# Side-chain changes in a minibinder against RsfS

The target is the ribosomal silencing factor RsfS from Helicobacter.

Target sequence: MQNNRQEIIHFIQQLLEDKKGENIEIFDLKDTDYFVDYVMIATAFVDKHALALLDTLKKELKQKGESFFNIDDENPDWIVADLGDIIVHIFTENQRKKFNLEEFLSKIAMQQRLES

Starting binder sequence: GYLKQFPDYLEIYEKALKDPSTYREKIKEAVSLFIKRHPKFKRFLIALANYLLSRLSDPASLKAIFRFILFMLKTILIRLDKRRRAREGKGNN

A model of the two together, with the target as the first chain:
């Protein structure tokens, strides 16, 4: 039995919230990007908290039959994890403000229908 | 059959990370073919790279941006490999 992708997104959001991840944003990019449907961004307090959030996601998603295809946790102030159709970013606050990936994703989501 | 005419881009990408000088020409060829086949992806990656580079120029940030662009490239290659395997009857349960 497969969970639908909205159920998995809500599950991830709930896990992050339960473990005190902050400022969780979800971007729907289905019509703008055929290789990645969703991006989720959360803030961790410090490097160790970011790694703990990632570990929670790995363990709990495995129970639902989901596994990450790729993870970059070399620099825990910005973790990127690929679930295939969902990319999860975990930033520390300073790194999140520095890169401001949300602005880029918001513009892409708004402009998804401008190309014929 | 079809789909055999394209290189295994994921394999080439993985080898290039280990030995960039040896796989430089194959990387260029693979990227060129990929870009011709996926113009929306080209536009997306270029826009993403330009946005991030316009914000930051210090060496640590440039390294992080490069790692992220490579991460996104690998994500796309994995998805393309899954689509190819599904057509060959191997990808989906």
């Amino acid at each position: 039995m497969q969970n639908n992708r909205q159920e998995i997104i809500h599950f991830i959001q709930q896990l992050l919230e339960d473990k005190k991840g902050e400022n969780i944003e979800i971007f729907d990019l289905k019509d703008t990007d055929y290789f990645v449907d969703y991006v989720m961004i959360a803030t961790a307090f410090v490097d160790k908290h970011a790694l703990a959030l990632l570990d929670t996601l790995k363990k709990e998603l495995k129970q639902k039959g989901e596994s990450f295809f790729n993870i970059d946790d070399e620099n825990p102030d910005w973790i990127v994890a690929d679930l295939g159709d969902i990319i999860v970013h975990i930033f520390t606050e300073n790194q999140r403000k520095k890169f401001n990936l949300e602005e880029f994703l918001s513009k892409i989501a708004m402009q998804q229908r401008l190309e014929s | 059959g079809y789909l055999k005419q394209f290189p295994d881009y994921l394999e080439i990408y993985e080898k290039a990370l280990k030995d960039p000088s040896t796989y430089r020409e194959k990387i260029k060829e693979a990227v060129s073919l990929f870009i011709k086949r996926h113009p929306k992806f080209k536009r997306f990656l270029i826009a993403l790279a330009n946005y991030l580079l316009s914000r930051l120029s210090d060496p640590a940030s440039l390294k992080a941006i490069f790692r992220f662009i490579l991460f996104m490239l690998k994500t796309i290659l994995i998805r393309l490999d899954k689509r190819r395997r599904a057509r060959e009857g191997k990808g989906n349960n």

Every structure and binding effect here is a computer prediction, not a measurement.

## Variant 1: Phe71Ile + Arg79Asp

Problem: With the starting binder as the reference, is Phe71Ile + Arg79Asp predicted to help or hurt?

Solution: It hurts badly. In binder helix 4, Phe71 covers target strand residues Asn70 to Asp72 and Val80 to Asp82, whereas isoleucine reaches only Asp72 and Val80. Aspartate loses Arg79's contacts, including a hydrogen bond to the backbone of target Phe35. Either change could be responsible.

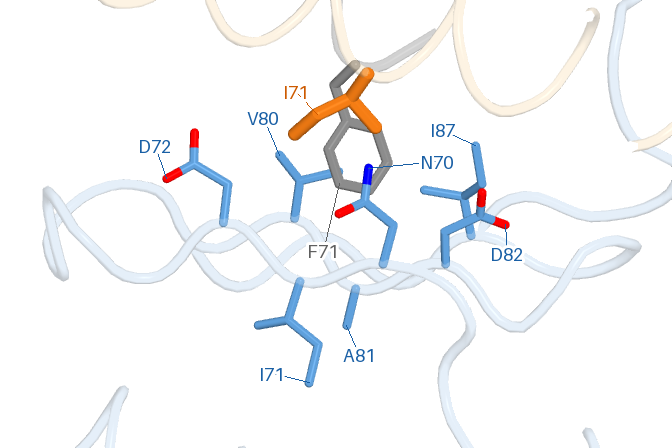
Phe71Ile, with the old side chain gray, the new one orange, and target residues including Asp72 and Val80 blue. Dashes in these pictures mark polar contacts in a single prediction; the discussion ignores those that don't recur across predictions.

## Variant 2: Ala64Phe

Problem: Indicate whether Ala64Phe raises, lowers, or preserves predicted binding.

Solution: It lowers it sharply. Ala64, in helix 4, rests against target Trp78. Phenylalanine meets target Gln95 and Phe99 instead, while helix 3 loses contacts with target Asn100 and Phe104. The ring probably needs more room than this site offers.

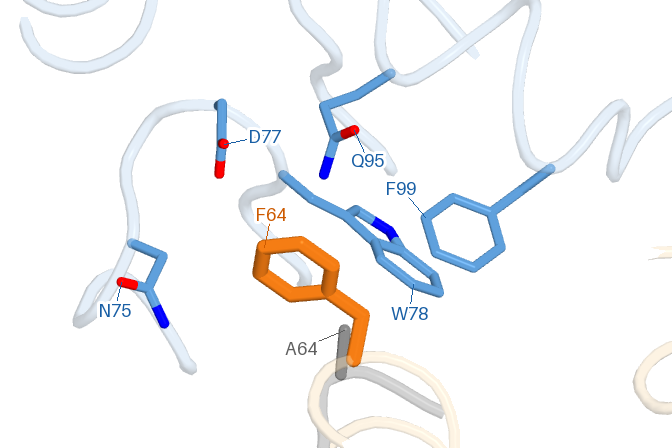
Ala64Phe beside target Trp78, Gln95 and Phe99.

## Variant 3: Tyr51Lys + Ser61Phe

Problem: In the computational model, does Tyr51Lys + Ser61Phe tighten or loosen the complex?

Solution: It loosens it greatly. In the reference, Tyr51 of helix 3 lies against target Phe104 and hydrogen-bonds to the backbone of target Asn100, while Ser61 of helix 4 bonds to target Lys98. The variant cannot be placed reliably, so its contacts are unknown and neither change can be singled out.

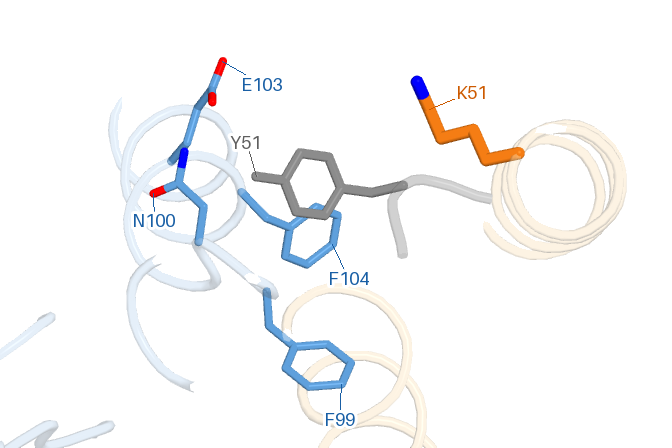
Tyr51Lys laid onto the reference pose, near target Asn100 and Phe104.

## Variant 4: Phe71Val

Problem: Is predicted binding impaired by Phe71Val?

Solution: Yes, it is impaired. Valine trades the ring's broad strand contacts for target Trp78 alone. Binder Tyr51, Ser61 and Ala64 each lose a contact too, so the cost may partly reflect how this particular binder resettles.

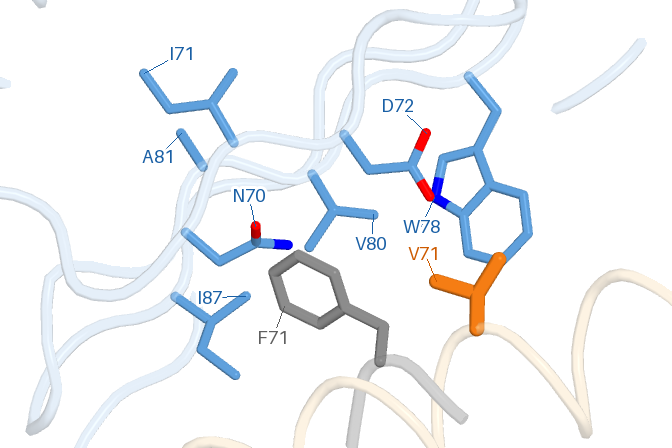
Phe71Val with target Asp72, Trp78 and Val80.

## Variant 5: Leu56Gln

Problem: Is Leu56Gln expected to help or hurt?

Solution: It helps, and this variant becomes the reference. Both side chains, in the loop between helices 3 and 4, touch target Lys98 and Phe99. A hydrogen bond to the Phe99 backbone passes from binder Arg55 to Tyr51. Polar glutamine may better suit a site beside lysine, though the contacts offer no clear explanation.

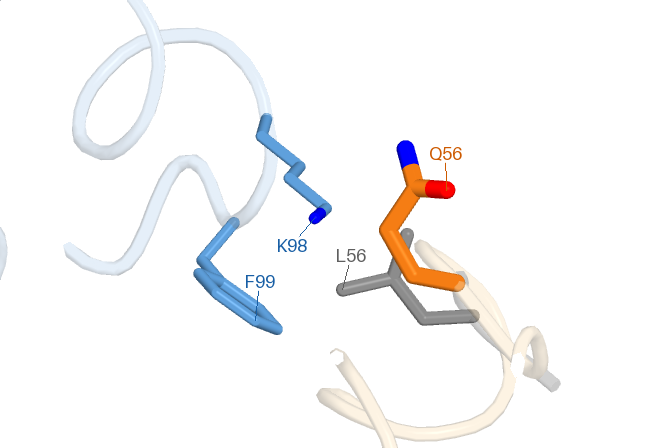
Leu56Gln next to target Lys98 and Phe99.

## Variant 6: Phe68Val

Problem: Indicate whether Phe68Val raises, lowers, or preserves computed binding.

Solution: It roughly preserves it, and the reference stays. Phe68, in helix 4, nestles among target Trp78, Val80, His89 and Leu101. Valine keeps only Trp78, which binder Leu52 now also touches. A smaller nonpolar side chain apparently suffices.

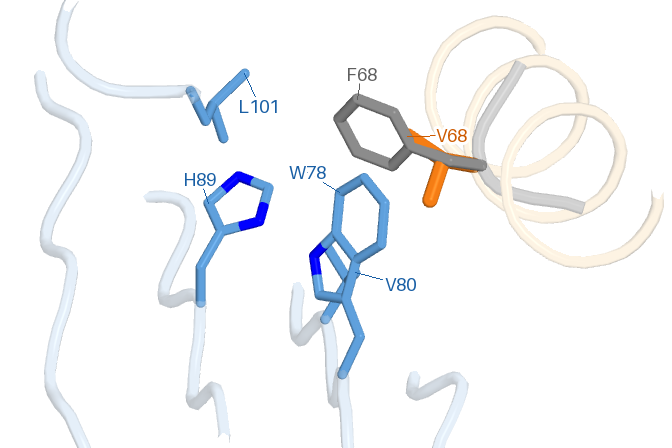
Phe68Val among target Trp78, Val80, His89 and Leu101.

## Variant 7: Ile76Val

Problem: Does Ile76Val tighten or loosen the modelled complex?

Solution: It loosens it. Valine still meets target Phe35, but its helix 4 neighbours Met72 and Thr75 no longer do. Isoleucine's extra carbon may support the packing around that ring.

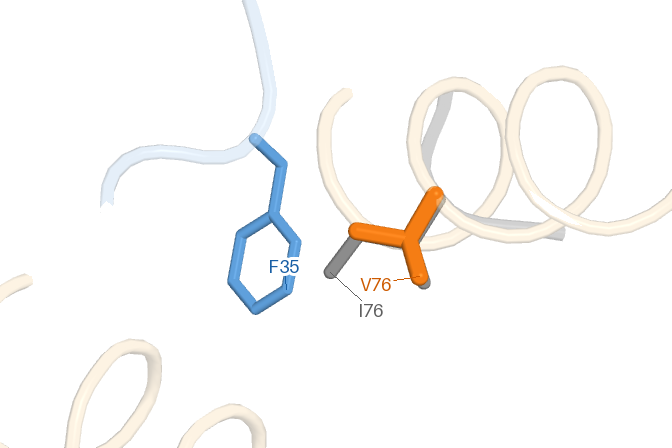
Ile76Val against target Phe35.

## Variant 8: Ala49Lys + Phe68Glu

Problem: Is computed binding impaired by Ala49Lys + Phe68Glu?

Solution: Yes, severely, and no dependable bound arrangement emerges. Ala49, in helix 3, has no lasting target contact in the reference, whereas Phe68 occupies a largely nonpolar patch. Burying a charge there is a plausible cause, but the lysine may also contribute.

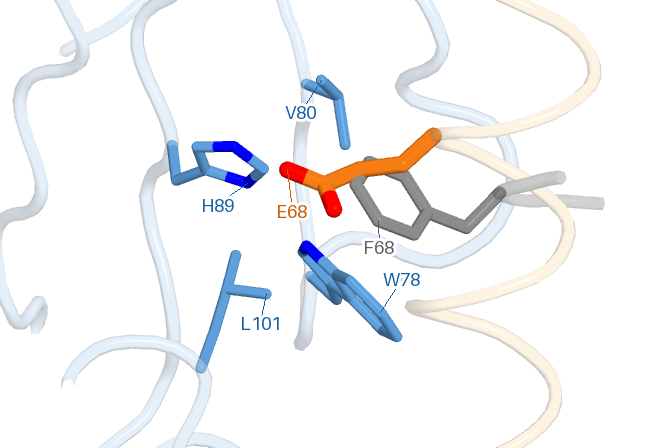
Phe68Glu laid onto the reference pose, among target Trp78, Val80, His89 and Leu101.

## Variant 9: Arg79Lys

Problem: In the prediction, does Arg79Lys help or hurt?

Solution: Neither, so arginine stays. Lysine gives up the salt bridge to target Asp82 but keeps hydrogen bonds to the target backbone at Phe35 and Gly84, which may be enough in this setting.

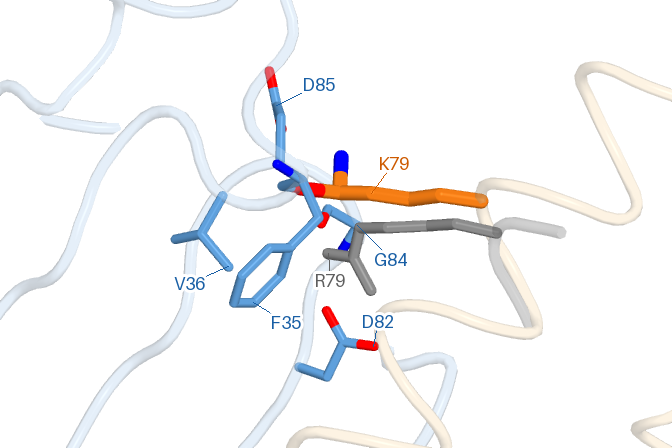
Arg79Lys near target Phe35, Asp82 and Gly84.

## Variant 10: Phe71Tyr

Problem: Indicate whether Phe71Tyr raises, lowers, or preserves expected binding.

Solution: It lowers it. Tyrosine gains a hydrogen bond to target Asp82 but loses contact with target Ile71, Asp72 and Ala81. Accommodating the hydroxyl may shift the ring at a cost the new bond does not repay.

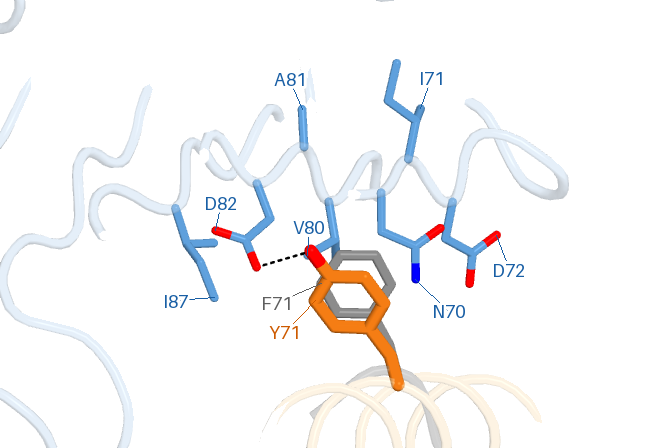
Phe71Tyr with target Asn70, Val80 and Asp82.

## Variant 11: Leu52Pro

Problem: In the model, does Leu52Pro tighten or loosen the complex?

Solution: It loosens it greatly. Leu52 touches target Phe99, while proline finds no stable partner, and neighbouring binder Tyr51 loses contacts with target Phe99 and Asn100. Proline lacks the backbone hydrogen that helices use for bonding, so it probably distorts helix 3.

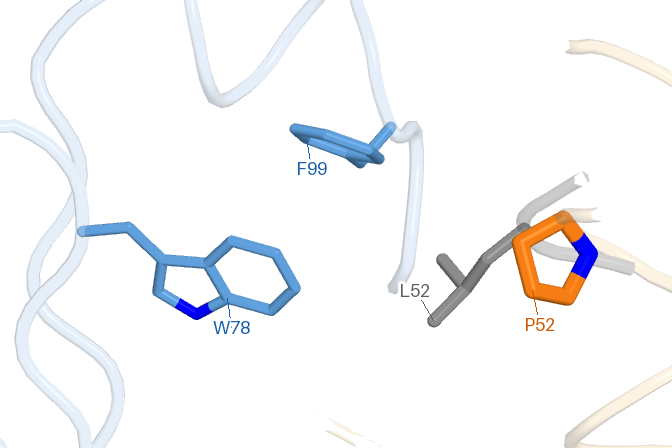
Leu52Pro near target Trp78 and Phe99.

## Variant 12: Ala47Val

Problem: Is predicted binding impaired by Ala47Val?

Solution: Not at all; it is enhanced, and Val47 joins Gln56 in the reference. Alanine in helix 3 sits against target Phe104, which valine only grazes, so local packing does not explain the gain. New links elsewhere may contribute: binder Gln56 hydrogen-bonds to the backbone of target Lys98, and binder Arg67 forms a salt bridge with target Glu74.

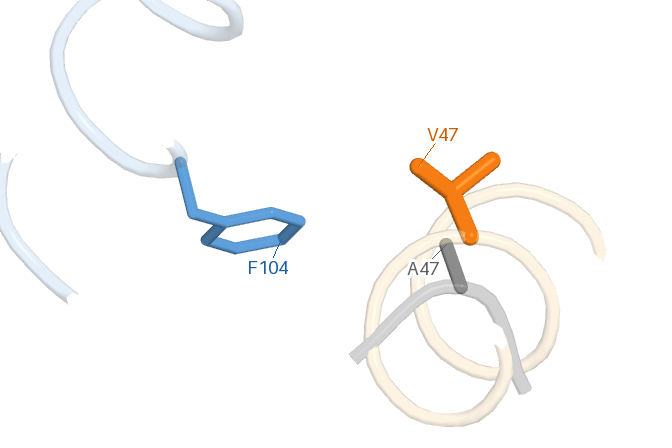
Ala47Val beside target Phe104.

## Variant 13: Arg79Lys

Problem: With Val47 present, is Arg79Lys predicted to help or hurt?

Solution: It hurts badly. Here arginine touches target Val36, pairs with Asp82 and bonds to the Gly84 backbone, while lysine engages only target Phe35. Binder Ser61 also loses its bond to target Lys98. Lysine retains the Gly84 bond in variant 9, which may account for the different outcomes.

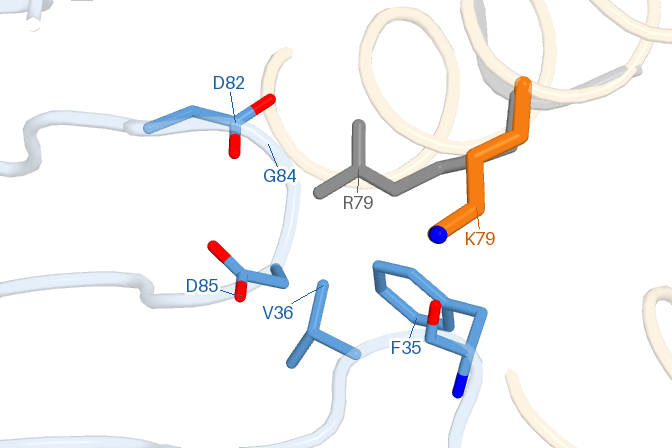
Arg79Lys with target Phe35, Val36, Asp82 and Gly84.

## Variant 14: Phe71Val

Problem: Indicate whether Phe71Val raises, lowers, or preserves predicted binding with Val47 and Gln56 present.

Solution: It roughly preserves it, and Phe71 stays. Of the ring's target partners, valine keeps only Val80. Unlike in variant 4, new contacts may compensate: binder Arg67 leans on target Asp72, binder Phe68 reaches target Phe35, and binder Thr75 hydrogen-bonds to target Asp82.

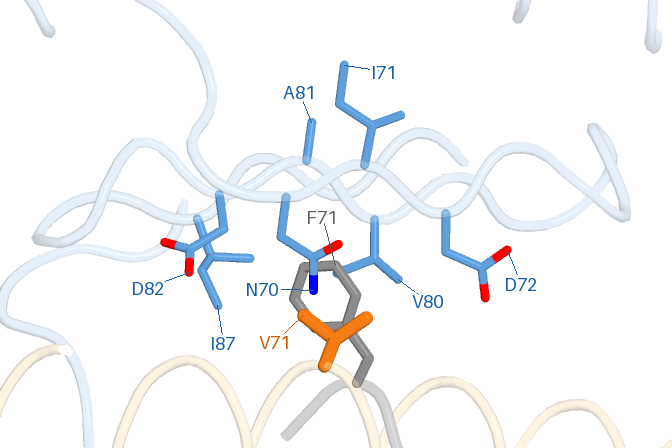
Phe71Val near target Asp72, Val80 and Asp82.

## Variant 15: Phe44Met + Val47Ala

Problem: Does Phe44Met + Val47Ala tighten or loosen the computed complex?

Solution: It tightens it, and both changes enter the reference. In helix 3, methionine keeps phenylalanine's contacts with target Tyr34, Phe35, Phe104 and Ile108 and adds Asp33, while Ala47 settles back against Phe104. Binder Phe41 and Leu45 now touch target Phe35, and binder Arg43 pairs with target Asp33.

This comparison cannot separate the changes. However, the result differs from the lower-ranked variant 5 only by Met44, suggesting that a flexible side chain fits this site better.

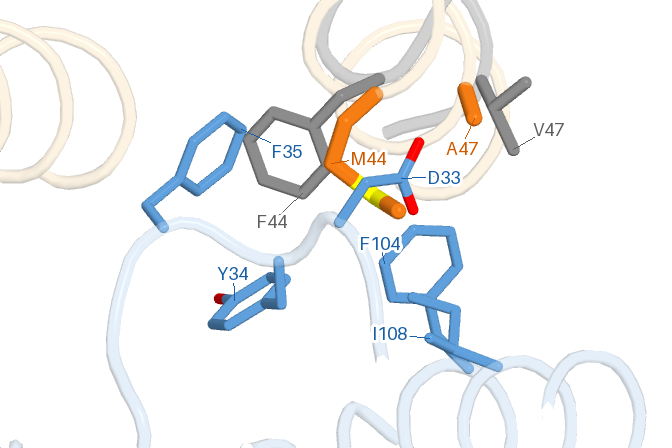
Phe44Met + Val47Ala with target Asp33, Tyr34, Phe35, Phe104 and Ile108.

## Variant 16: Arg55Asp

Problem: Is modelled binding impaired by Arg55Asp?

Solution: No, it is about the same, and the reference stays. Arg55, in helix 3, touches target Asn100 and hydrogen-bonds to the target backbone at Lys98 and Phe99. Aspartate makes no lasting contact, so these links seem to add little.

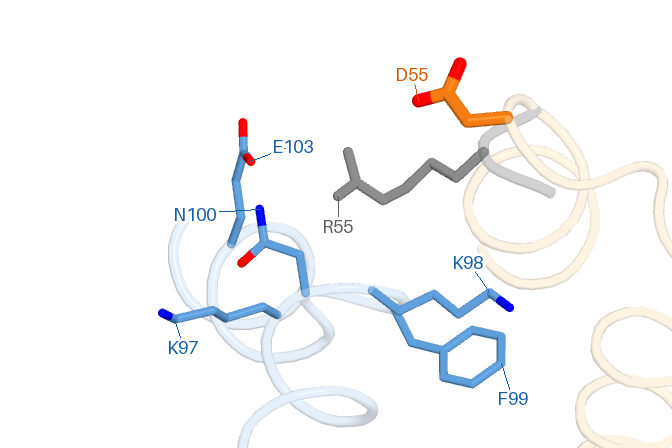
Arg55Asp near target Lys98, Phe99 and Asn100.

## What RsfS wants from a binder

The best design overall is variant 15, which carries Phe44Met + Leu56Gln relative to the start and is predicted to bind far better.

Final binder sequence: GYLKQFPDYLEIYEKALKDPSTYREKIKEAVSLFIKRHPKFKRMLIALANYLLSRQSDPASLKAIFRFILFMLKTILIRLDKRRRAREGKGNN

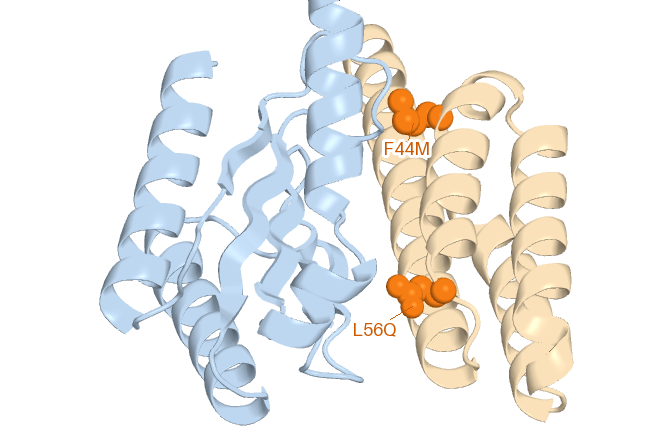
The final complex, with the target pale blue, the binder pale orange, and the Phe44Met and Leu56Gln side chains as orange spheres.

The predictions favor two helices with a largely nonpolar face. Binder Met44 spans target Phe35 and Phe104, with Met72 and Ile76 supporting the first ring and Leu48 and Tyr51 the second. Binder Phe68 and Phe71 cover the target's strands around Val80. Valine is tolerated at 68, but at 71 in only one of two backgrounds.

Around this core, the predictions favor glutamine at binder position 56, a small residue at 64, and arginine at 79, where lysine is an unreliable substitute. Position 55 tolerates a charge reversal. They disfavor proline at 52, a bulky ring at 64, tyrosine at 71 and valine at 76. Lysine at 51 and acidic residues at 68 or 79 are also suspect, though each is tested only alongside another change.